# Shaping an antibody against a bacterial KTSC domain

An aspartate sits in a loop of our target, a bacterial KTSC domain-containing protein, and the starting antibody Fv surrounds it with a lysine, a tryptophan and a proline. What does such a site ask of a binder? Every structure and outcome here is computed, not measured.

Target: MIKTLTKVNSSMVYAVGYDPDEELLEVVFTSGKIWGYENVPKEEYKSLINSRSIGSYMKENIIDCYPDFSIS

Starting antibody: VH: EVKLVESGGGLVQPGGSLRLACATSGFTFSNADFSWVRQPPGKALEWLGFIRTKRRGETTEYSASVKGRFTISRDNSQSSLYLQMNTLRAEDSATYYCARYGTKDQPPKMYWGQGTLVTVSA VL: DIVMTQSPSSLAVSAGEKVTMNCKSSQSVYNEDDGINKLAWYQQKPGQSPKLLIYWASNRASGVPDRFTGSGSGTDFALTISSVQAEDLAVYYCKQTLSLPTFGGGTKLEIK

Computed backbone of the complex, before any changes:
């Protein structure tokens, strides 16, 4: 689990973490569930955290677009 | 062009073994998760199992129908996926497909090979 | 495992007719985390590999004609073809990916 998590303002996502060396995005959903997404470029992470809607960005660009796995 | 090509099918007796291969090209193999799916003649599709990327330890998941008898493996250096099938039964007769899940540049969709036929018959 | 049940198992219609086929899951395929129904529809024409038509219950995959419409949520889903064409001769499968993937038994569409 990535130790540095950034809380975000979203009804879907509580926090995100990113490891640029592993290209690993970790997403903590407001449900309490944590998912990992592999091969996520750094620029994708930057776009996610700077988007107007984190939840919409997740649906449009992250969910089912990268290999994923359940962490929790 | 994304391409998946299955091979290794054929006629085998009950209790026998076969190893299927799936040669791939047109994408970065090491960055993808893969599945095997089968379809008995005239019947529904059945998902068999899944293998993760090297970063996820190439761990596998299997359907109950094949768990313990079938083994999925991958060779990232040859961009190839394998299905080792042991203790074959008549109900394992099917066309076997390898499949890749979608990526960012290609919306969620499964890329499929053309299939290879396995017939288990006394 | 989540069991997917499709109905009818087969049907035959004339070209130009509207067709609706159904898929029911033994438990909800709605993911509470992302708000998505993890339900897809595939088309398999004779002698071909399956082709994705609809993902997330209602999103058309790239290149899929507008006559294909997916609908439903939770446990009850439908695929509608508004004006069937000869090339739509196929078996249609629903598939869930909320958990370990499972397919429905298929609906065979024939053109009279």
């Amino acid at each position: 689990m990535i130790k540095t998590l950034t809380k975000v303002n979203s009804s879907m996502v509580y926090a995100v973490g990113y490891d640029p060396d592993e290209e690993l995005l970790e997403v903590v959903f407001t449900s309490g569930k944590i998912w990992g997404y592999e091969n996520v470029p750094k620029e994708e992470y930057k776009s996610l955290i700077n988007s107007r809607s984190i939840g919409s960005y997740m649906k449009e660009n992250i969910i089912d677009c990268y290999p994923d796995f359940s962490i929790s | 062009e994304v391409k998946l090509v299955e091979s290794g099918g054929g006629l085998v007796q009950p209790g026998g073994s076969l190893r299927l291969a799936c040669a791939t090209s047109g994408f970065t193999f090491s960055n993808a998760d893969f599945s095997w799916v089968r379809q008995p003649p005239g019947k529904a599709l059945e998902w068999l199992g899944f293998i993760r990327t090297k970063r996820r330890g190439e761990t596998t998941e299997y359907s109950a129908s094949v768990k313990g008898r079938f083994t999925i493996s991958r060779d990232n250096s040859q961009s190839s996926l394998y299905l080792q099938m042991n203790t074959l039964r008549a109900e394992d007769s099917a066309t076997y497909y390898c499949a890749r899940y979608g990526t960012k540049d290609q919306p969620p969709k499964m890329y499929w090979g053309q299939g290879t036929l396995v017939t288990v018959s006394a | 495992d989540i069991v997917m049940t499709q109905s009818p198992s087969s049907l035959a219609v004339s070209a130009g007719e509207k067709v609706t086929m159904n898929c029911k899951s033994s438990q909800s395929v709605y993911n509470e985390d992302d708000g998505i129904n993890k339900l897809a529809w595939y088309q398999q024409k004779p002698g071909q590999s399956p082709k994705l038509l609809i993902y997330w219950a209602s999103n058309r995959a790239s290149g899929v004609p507008d006559r294909f419409t997916g609908s439903g949520s939770g446990t009850d889903f439908a695929l509608t073809i508004s004006s069937v064409q000869a090339e739509d001769l196929a078996v249609y499968y629903c598939k869930q990916t909320l958990s370990l993937p499972t397919f429905g038994g298929g609906t065979k569409l024939e053109i009279k």

Numbering runs sequentially along each chain. The aspartate is target D64, and the starting antibody is our first running best.

## Heavy-chain K104T + light-chain D33L

What happens when these two charges go? Predicted affinity falls sharply. In CDR-H3, K104 forms a salt bridge with target E44 and hydrogen-bonds to N61. In CDR-L1, D33 lies against target F29 and K33 and hydrogen-bonds to S31. The variant cannot be placed reliably, and either loss could be responsible.

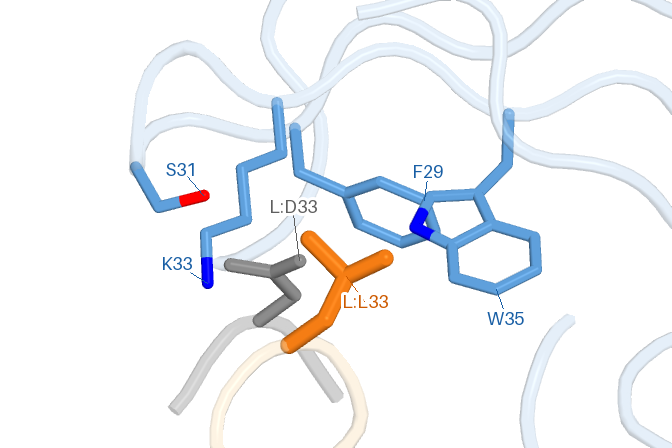
Light-chain D33L, old side chain gray and new orange, with target F29, S31, K33 and W35 in blue. Dashes in these pictures mark polar contacts in a single prediction; the text goes by what most predictions agree on, which may be fewer bonds.

## Light-chain D34Q

How does an amide fare next door in CDR-L1? It is predicted to be neutral, and is not kept. Aspartate touches target I63, while glutamine also reaches F29 and hydrogen-bonds to Y37. Added contacts need not improve a design.

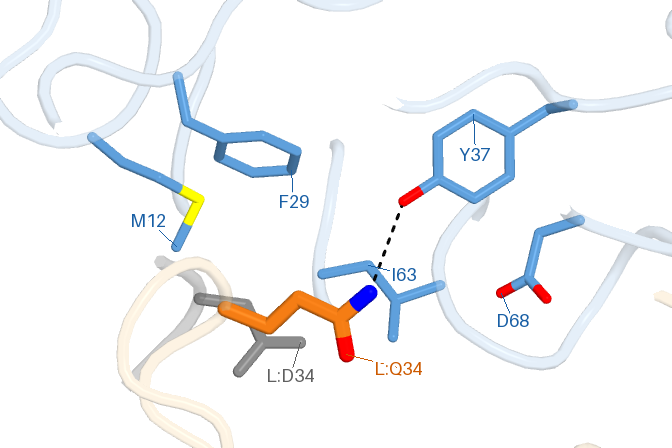
Light-chain D34Q near target F29, Y37 and I63.

## Heavy-chain R55H + P108T

What do histidine in CDR-H2 and threonine in CDR-H3 bring? They are predicted to diminish binding. R55 hydrogen-bonds to target N39 and the E22 backbone, but the shorter histidine only grazes E22. Threonine largely gives up proline's contact with target D64. Either change may contribute.

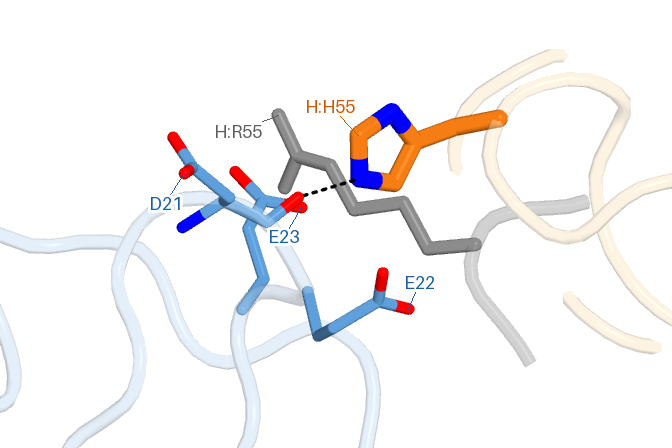
Heavy-chain R55H near target D21, E22 and E23, with the old binder overlaid on the new pose.

## Light-chain D33E + I36N

What about a longer acid and a polar amide in CDR-L1? The pair is predicted to be strongly deleterious, with no dependable pose. Glutamate may overshoot aspartate's place beside target S31, or asparagine may poorly replace isoleucine's nonpolar contact with target K59 and I63.

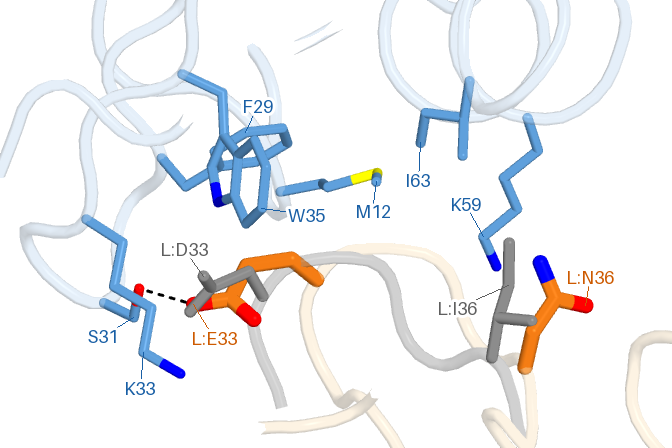
Light-chain D33E + I36N near target F29, S31, K59 and I63.

## Heavy-chain T53I + R56Y + P108L

How does the site take to more hydrophobic CDR-H2 and CDR-H3 loops? Predicted affinity falls steeply, and the new contacts are uncertain. T53 hydrogen-bonds to target E38, R56 pairs with that acid's charge, and P108 rests on target D64. Depriving E38 of its partners is one plausible cost.

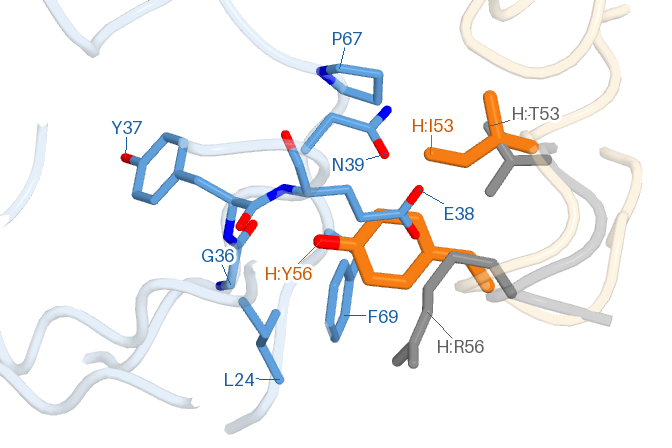
Heavy-chain R56Y + T53I overlaid on the earlier pose, near target E38, P67 and F69.

## Heavy-chain N31D + D33G + T103I

And these substitutions in CDR-H1 and CDR-H3? They are predicted to diminish binding greatly. N31 contacts target N39, while D33 and T103 only brush target P67 and C65, respectively. No reliable pose emerges, and these modest contacts do not explain so large a drop.

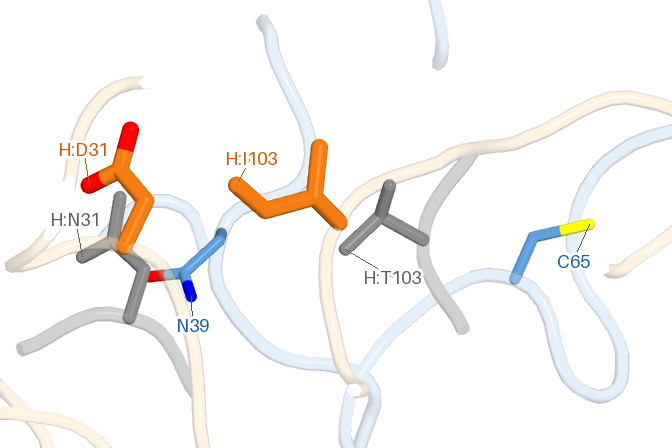
Heavy-chain N31D + T103I near target N39 and C65.

## Heavy-chain G102R

What if a CDR-H3 glycine becomes arginine? Predicted affinity falls. Glycine scarcely meets target C65, whereas arginine gains a salt bridge with target D68. The loop may need glycine's small size or backbone freedom more than that charge pair.

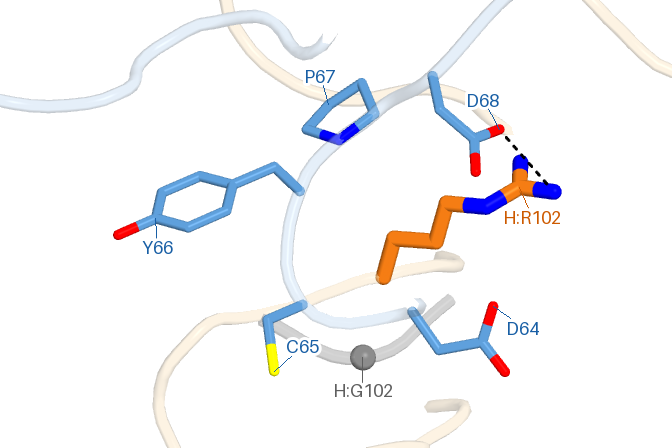
Heavy-chain G102R beside target residues D64 through D68.

## Heavy-chain D33P + T53I + R55W

How do nonpolar replacements across CDR-H1 and CDR-H2 fare? This variant is predicted to be highly deleterious, and its placement is unresolved. D33 hardly touches the target, but T53 and R55 hydrogen-bond to target E38 and N39, respectively. Replacing those polar side chains may hurt, as may proline's stiffness.

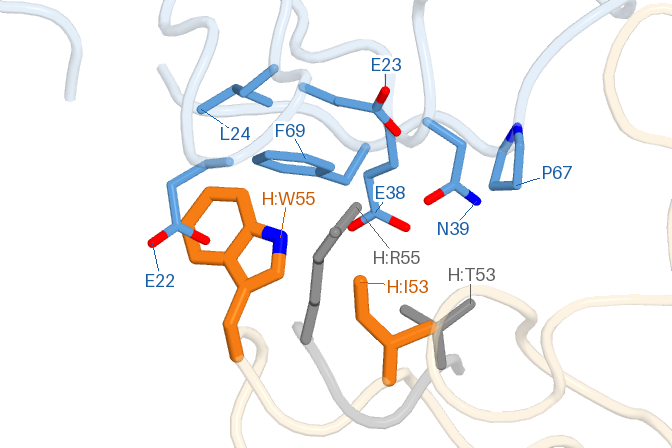
Heavy-chain R55W + T53I near target E22, E38, N39 and P67.

## Heavy-chain R55L + T103V + K104P

What follows from leucine in CDR-H2 with valine and proline in CDR-H3? Predicted affinity falls a long way, leaving no trustworthy pose. T103 is peripheral, but R55 and K104 face target E22 and E44, so losing positive charge is a likely cost. Proline also lacks a backbone hydrogen-bond donor.

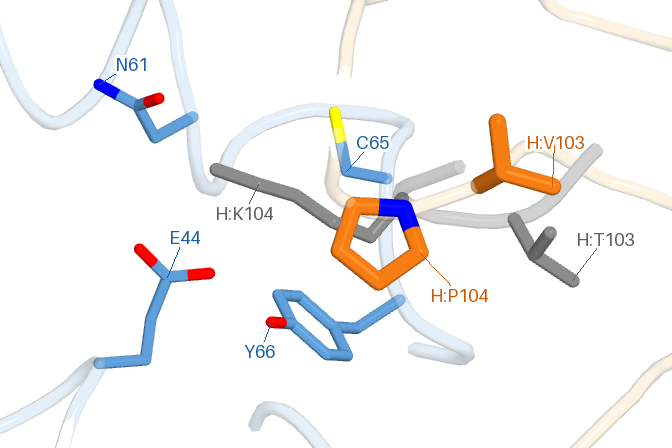
Heavy-chain K104P + T103V near target E44, N61, C65 and Y66.

## Heavy-chain G102I + light-chain W56G

What if CDR-H3 gains bulk while CDR-L2 sheds it? The exchange is predicted to diminish binding severely, and the complex is poorly defined. Light-chain W56 covers target K59, I63 and D64 and hydrogen-bonds to D64, using a side chain glycine lacks. Isoleucine may separately crowd CDR-H3 near target C65.

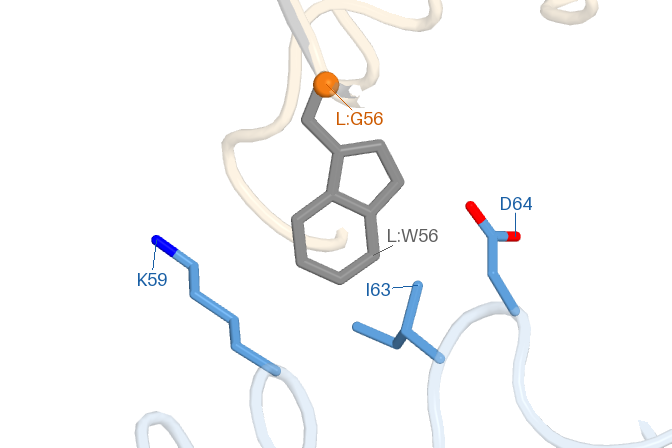
Light-chain W56G overlaid on the earlier pose, near target K59, I63 and D64.

## Heavy-chain D33E + R55A + light-chain K38T

Where does lengthening an acid and removing two bases lead? Predicted affinity falls markedly, with no credible pose. Threonine cannot keep the salt bridge from K38 in CDR-L1 to target D64, nor alanine the hydrogen bonds of heavy-chain R55. Both are plausible costs, though heavy-chain D33E cannot be excluded.

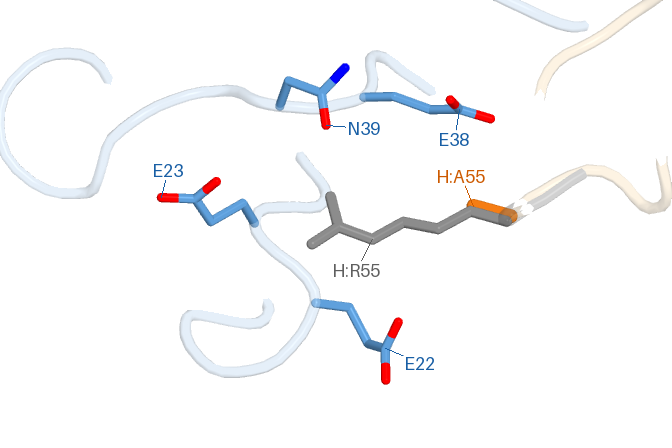
Heavy-chain R55A overlaid on the earlier pose, near target E22, E38 and N39.

## Heavy-chain D33I + light-chain D34H

What comes of replacing aspartates in CDR-H1 and CDR-L1? The pair is predicted to boost binding, and becomes the running best. Isoleucine settles against target P67, which aspartate only skims. Histidine keeps target I63, adds F29, W35 and Y37, and hydrogen-bonds to Y37.

Elsewhere, light-chain D33 gains target W35, heavy-chain R56 loses its salt bridge, and light-chain I36 loosens from target K59 and I63. Better cover of nonpolar surface probably outweighs those losses, but neither substitution is tested alone.

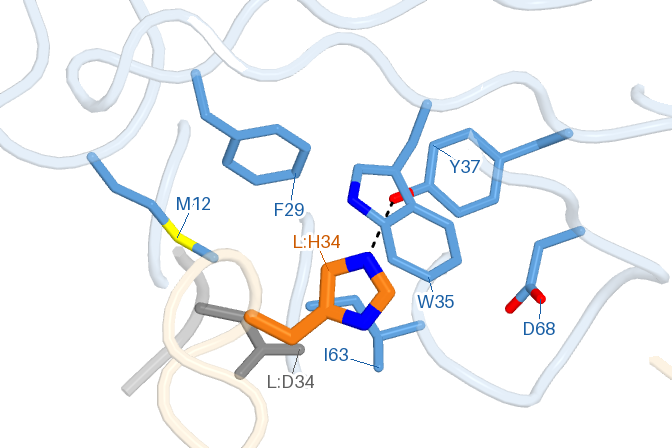
Light-chain D34H among target F29, W35, Y37 and I63.

## Heavy-chain R56G + G102L

What if CDR-H2 gains a glycine and CDR-H3 loses one? This is predicted to be deleterious. Leucine reaches target D64, Y66 and P67, but arginine's contact with target F69 disappears, as does the hydrogen bond from light-chain D33 to target S31. Those losses, or bulk replacing heavy-chain G102, may be responsible.

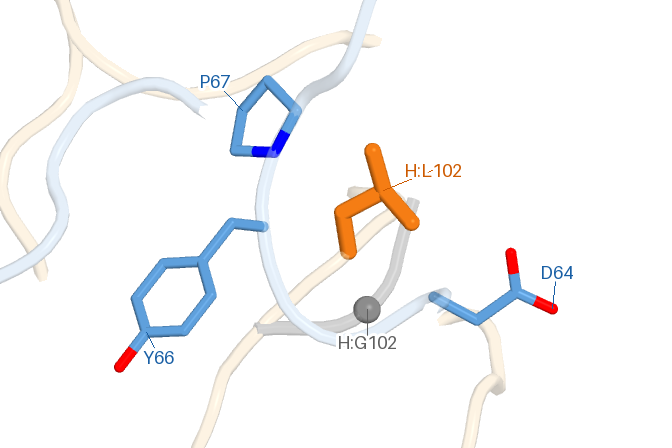
Heavy-chain G102L near target D64, Y66 and P67.

## Heavy-chain N31H

How does histidine compare with asparagine in CDR-H1? Predicted affinity rises, and the substitution joins the running best. Both residues lie against target N39, though histidine hydrogen-bonds through its backbone. Heavy-chain K104 also gains a hydrogen bond to the target N61 backbone. A subtle reseating may help, but the local contacts explain little.

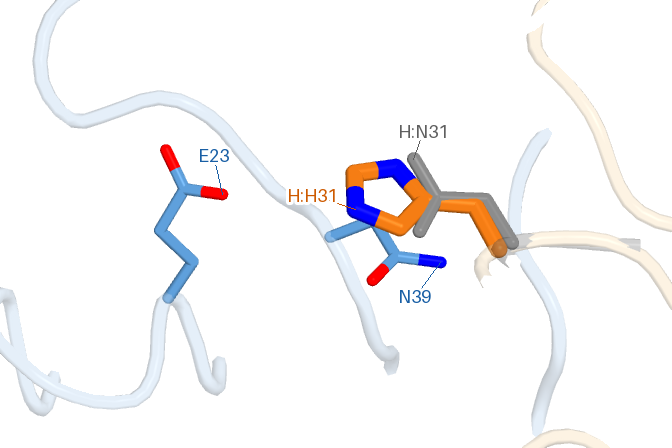
Heavy-chain N31H near target E23 and N39.

## Heavy-chain K104D + light-chain D33V

What does a charge reversal in CDR-H3 do alongside valine in CDR-L1? Predicted affinity falls sharply. Lysine engages target E44, N61, C65 and Y66, while aspartate merely brushes Y66, perhaps repelled by E44. Valine still rests on target F29, K33 and W35 but loses the hydrogen bonds to S31 and W35.

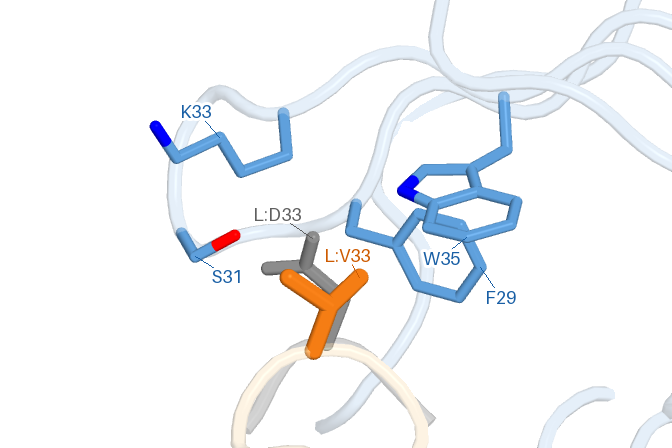
Light-chain D33V beside target F29, S31, K33 and W35.

## Heavy-chain Y101L + light-chain G35Q + T97S

And substitutions spread over CDR-H3, CDR-L1 and CDR-L3? They are predicted to be beneficial, and all enter the running best. Light-chain Q35 hydrogen-bonds through its backbone to target K59, which glycine hardly reaches. The other positions make no lasting target contact before or after, so they may act through loop shape. Credit cannot be divided.

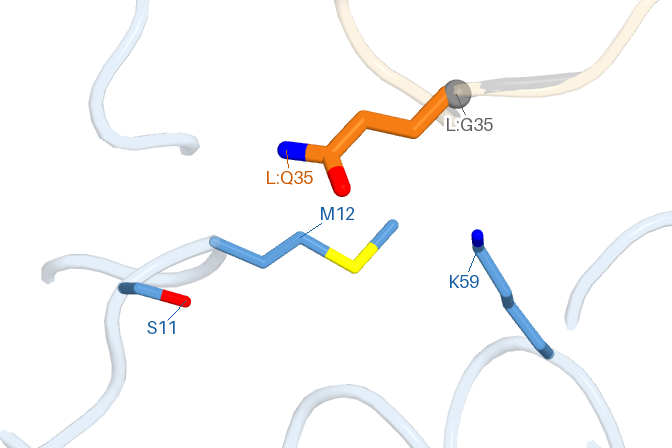
Light-chain G35Q near target S11, M12 and K59.

## Heavy-chain T53N + T103W + light-chain I36Y

What do an amide and two aromatic side chains offer? They are predicted to diminish binding greatly. In CDR-H2, asparagine keeps the hydrogen bond to target E38 but loses threonine's packing against E38 and P67. Tryptophan reaches target N39, and tyrosine leans on target K59. Light-chain Q35 loses its hydrogen bond to K59 and W56 its packing there, suggesting that tyrosine displaces them.

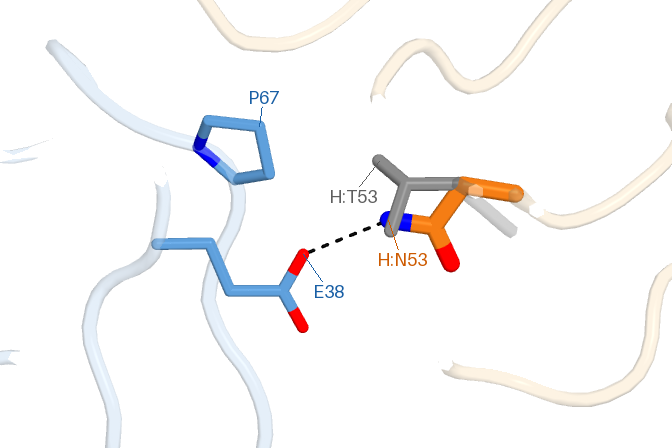
Heavy-chain T53N beside target E38 and P67.

## What does this target want?

The best design overall carries heavy-chain N31H + D33I + Y101L and light-chain D34H + G35Q + T97S, and is predicted to bind far better than the start.

Final antibody: VH: EVKLVESGGGLVQPGGSLRLACATSGFTFSHAIFSWVRQPPGKALEWLGFIRTKRRGETTEYSASVKGRFTISRDNSQSSLYLQMNTLRAEDSATYYCARLGTKDQPPKMYWGQGTLVTVSA VL: DIVMTQSPSSLAVSAGEKVTMNCKSSQSVYNEDHQINKLAWYQQKPGQSPKLLIYWASNRASGVPDRFTGSGSGTDFALTISSVQAEDLAVYYCKQSLSLPTFGGGTKLEIK

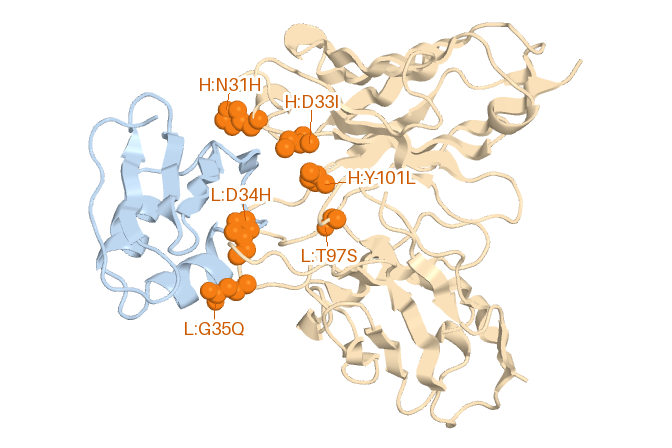
The final complex, with the target pale blue, the binder pale orange and the substituted side chains as orange spheres.

The predictions favor positive charges facing the target's acids: heavy-chain R55 at E22, heavy-chain K104 at the helical E44, and light-chain K38 at D64. They also favor side chains that both pack and hydrogen-bond: light-chain W56 at target I63 and D64, light-chain D33 at target S31 and W35, light-chain H34 among the target's strand aromatics, and heavy-chain T53 at target E38. Heavy-chain H31, nonpolar I33 and long R56 cover target N39, P67 and F69, respectively.

They disfavor stripping those charges or hydrogen bonds, enlarging heavy-chain G102 and, possibly, crowding target K59. Most of these lessons rest on combined substitutions, so the firmest are the isolated ones: histidine over asparagine at heavy-chain position 31, and glycine over arginine at 102.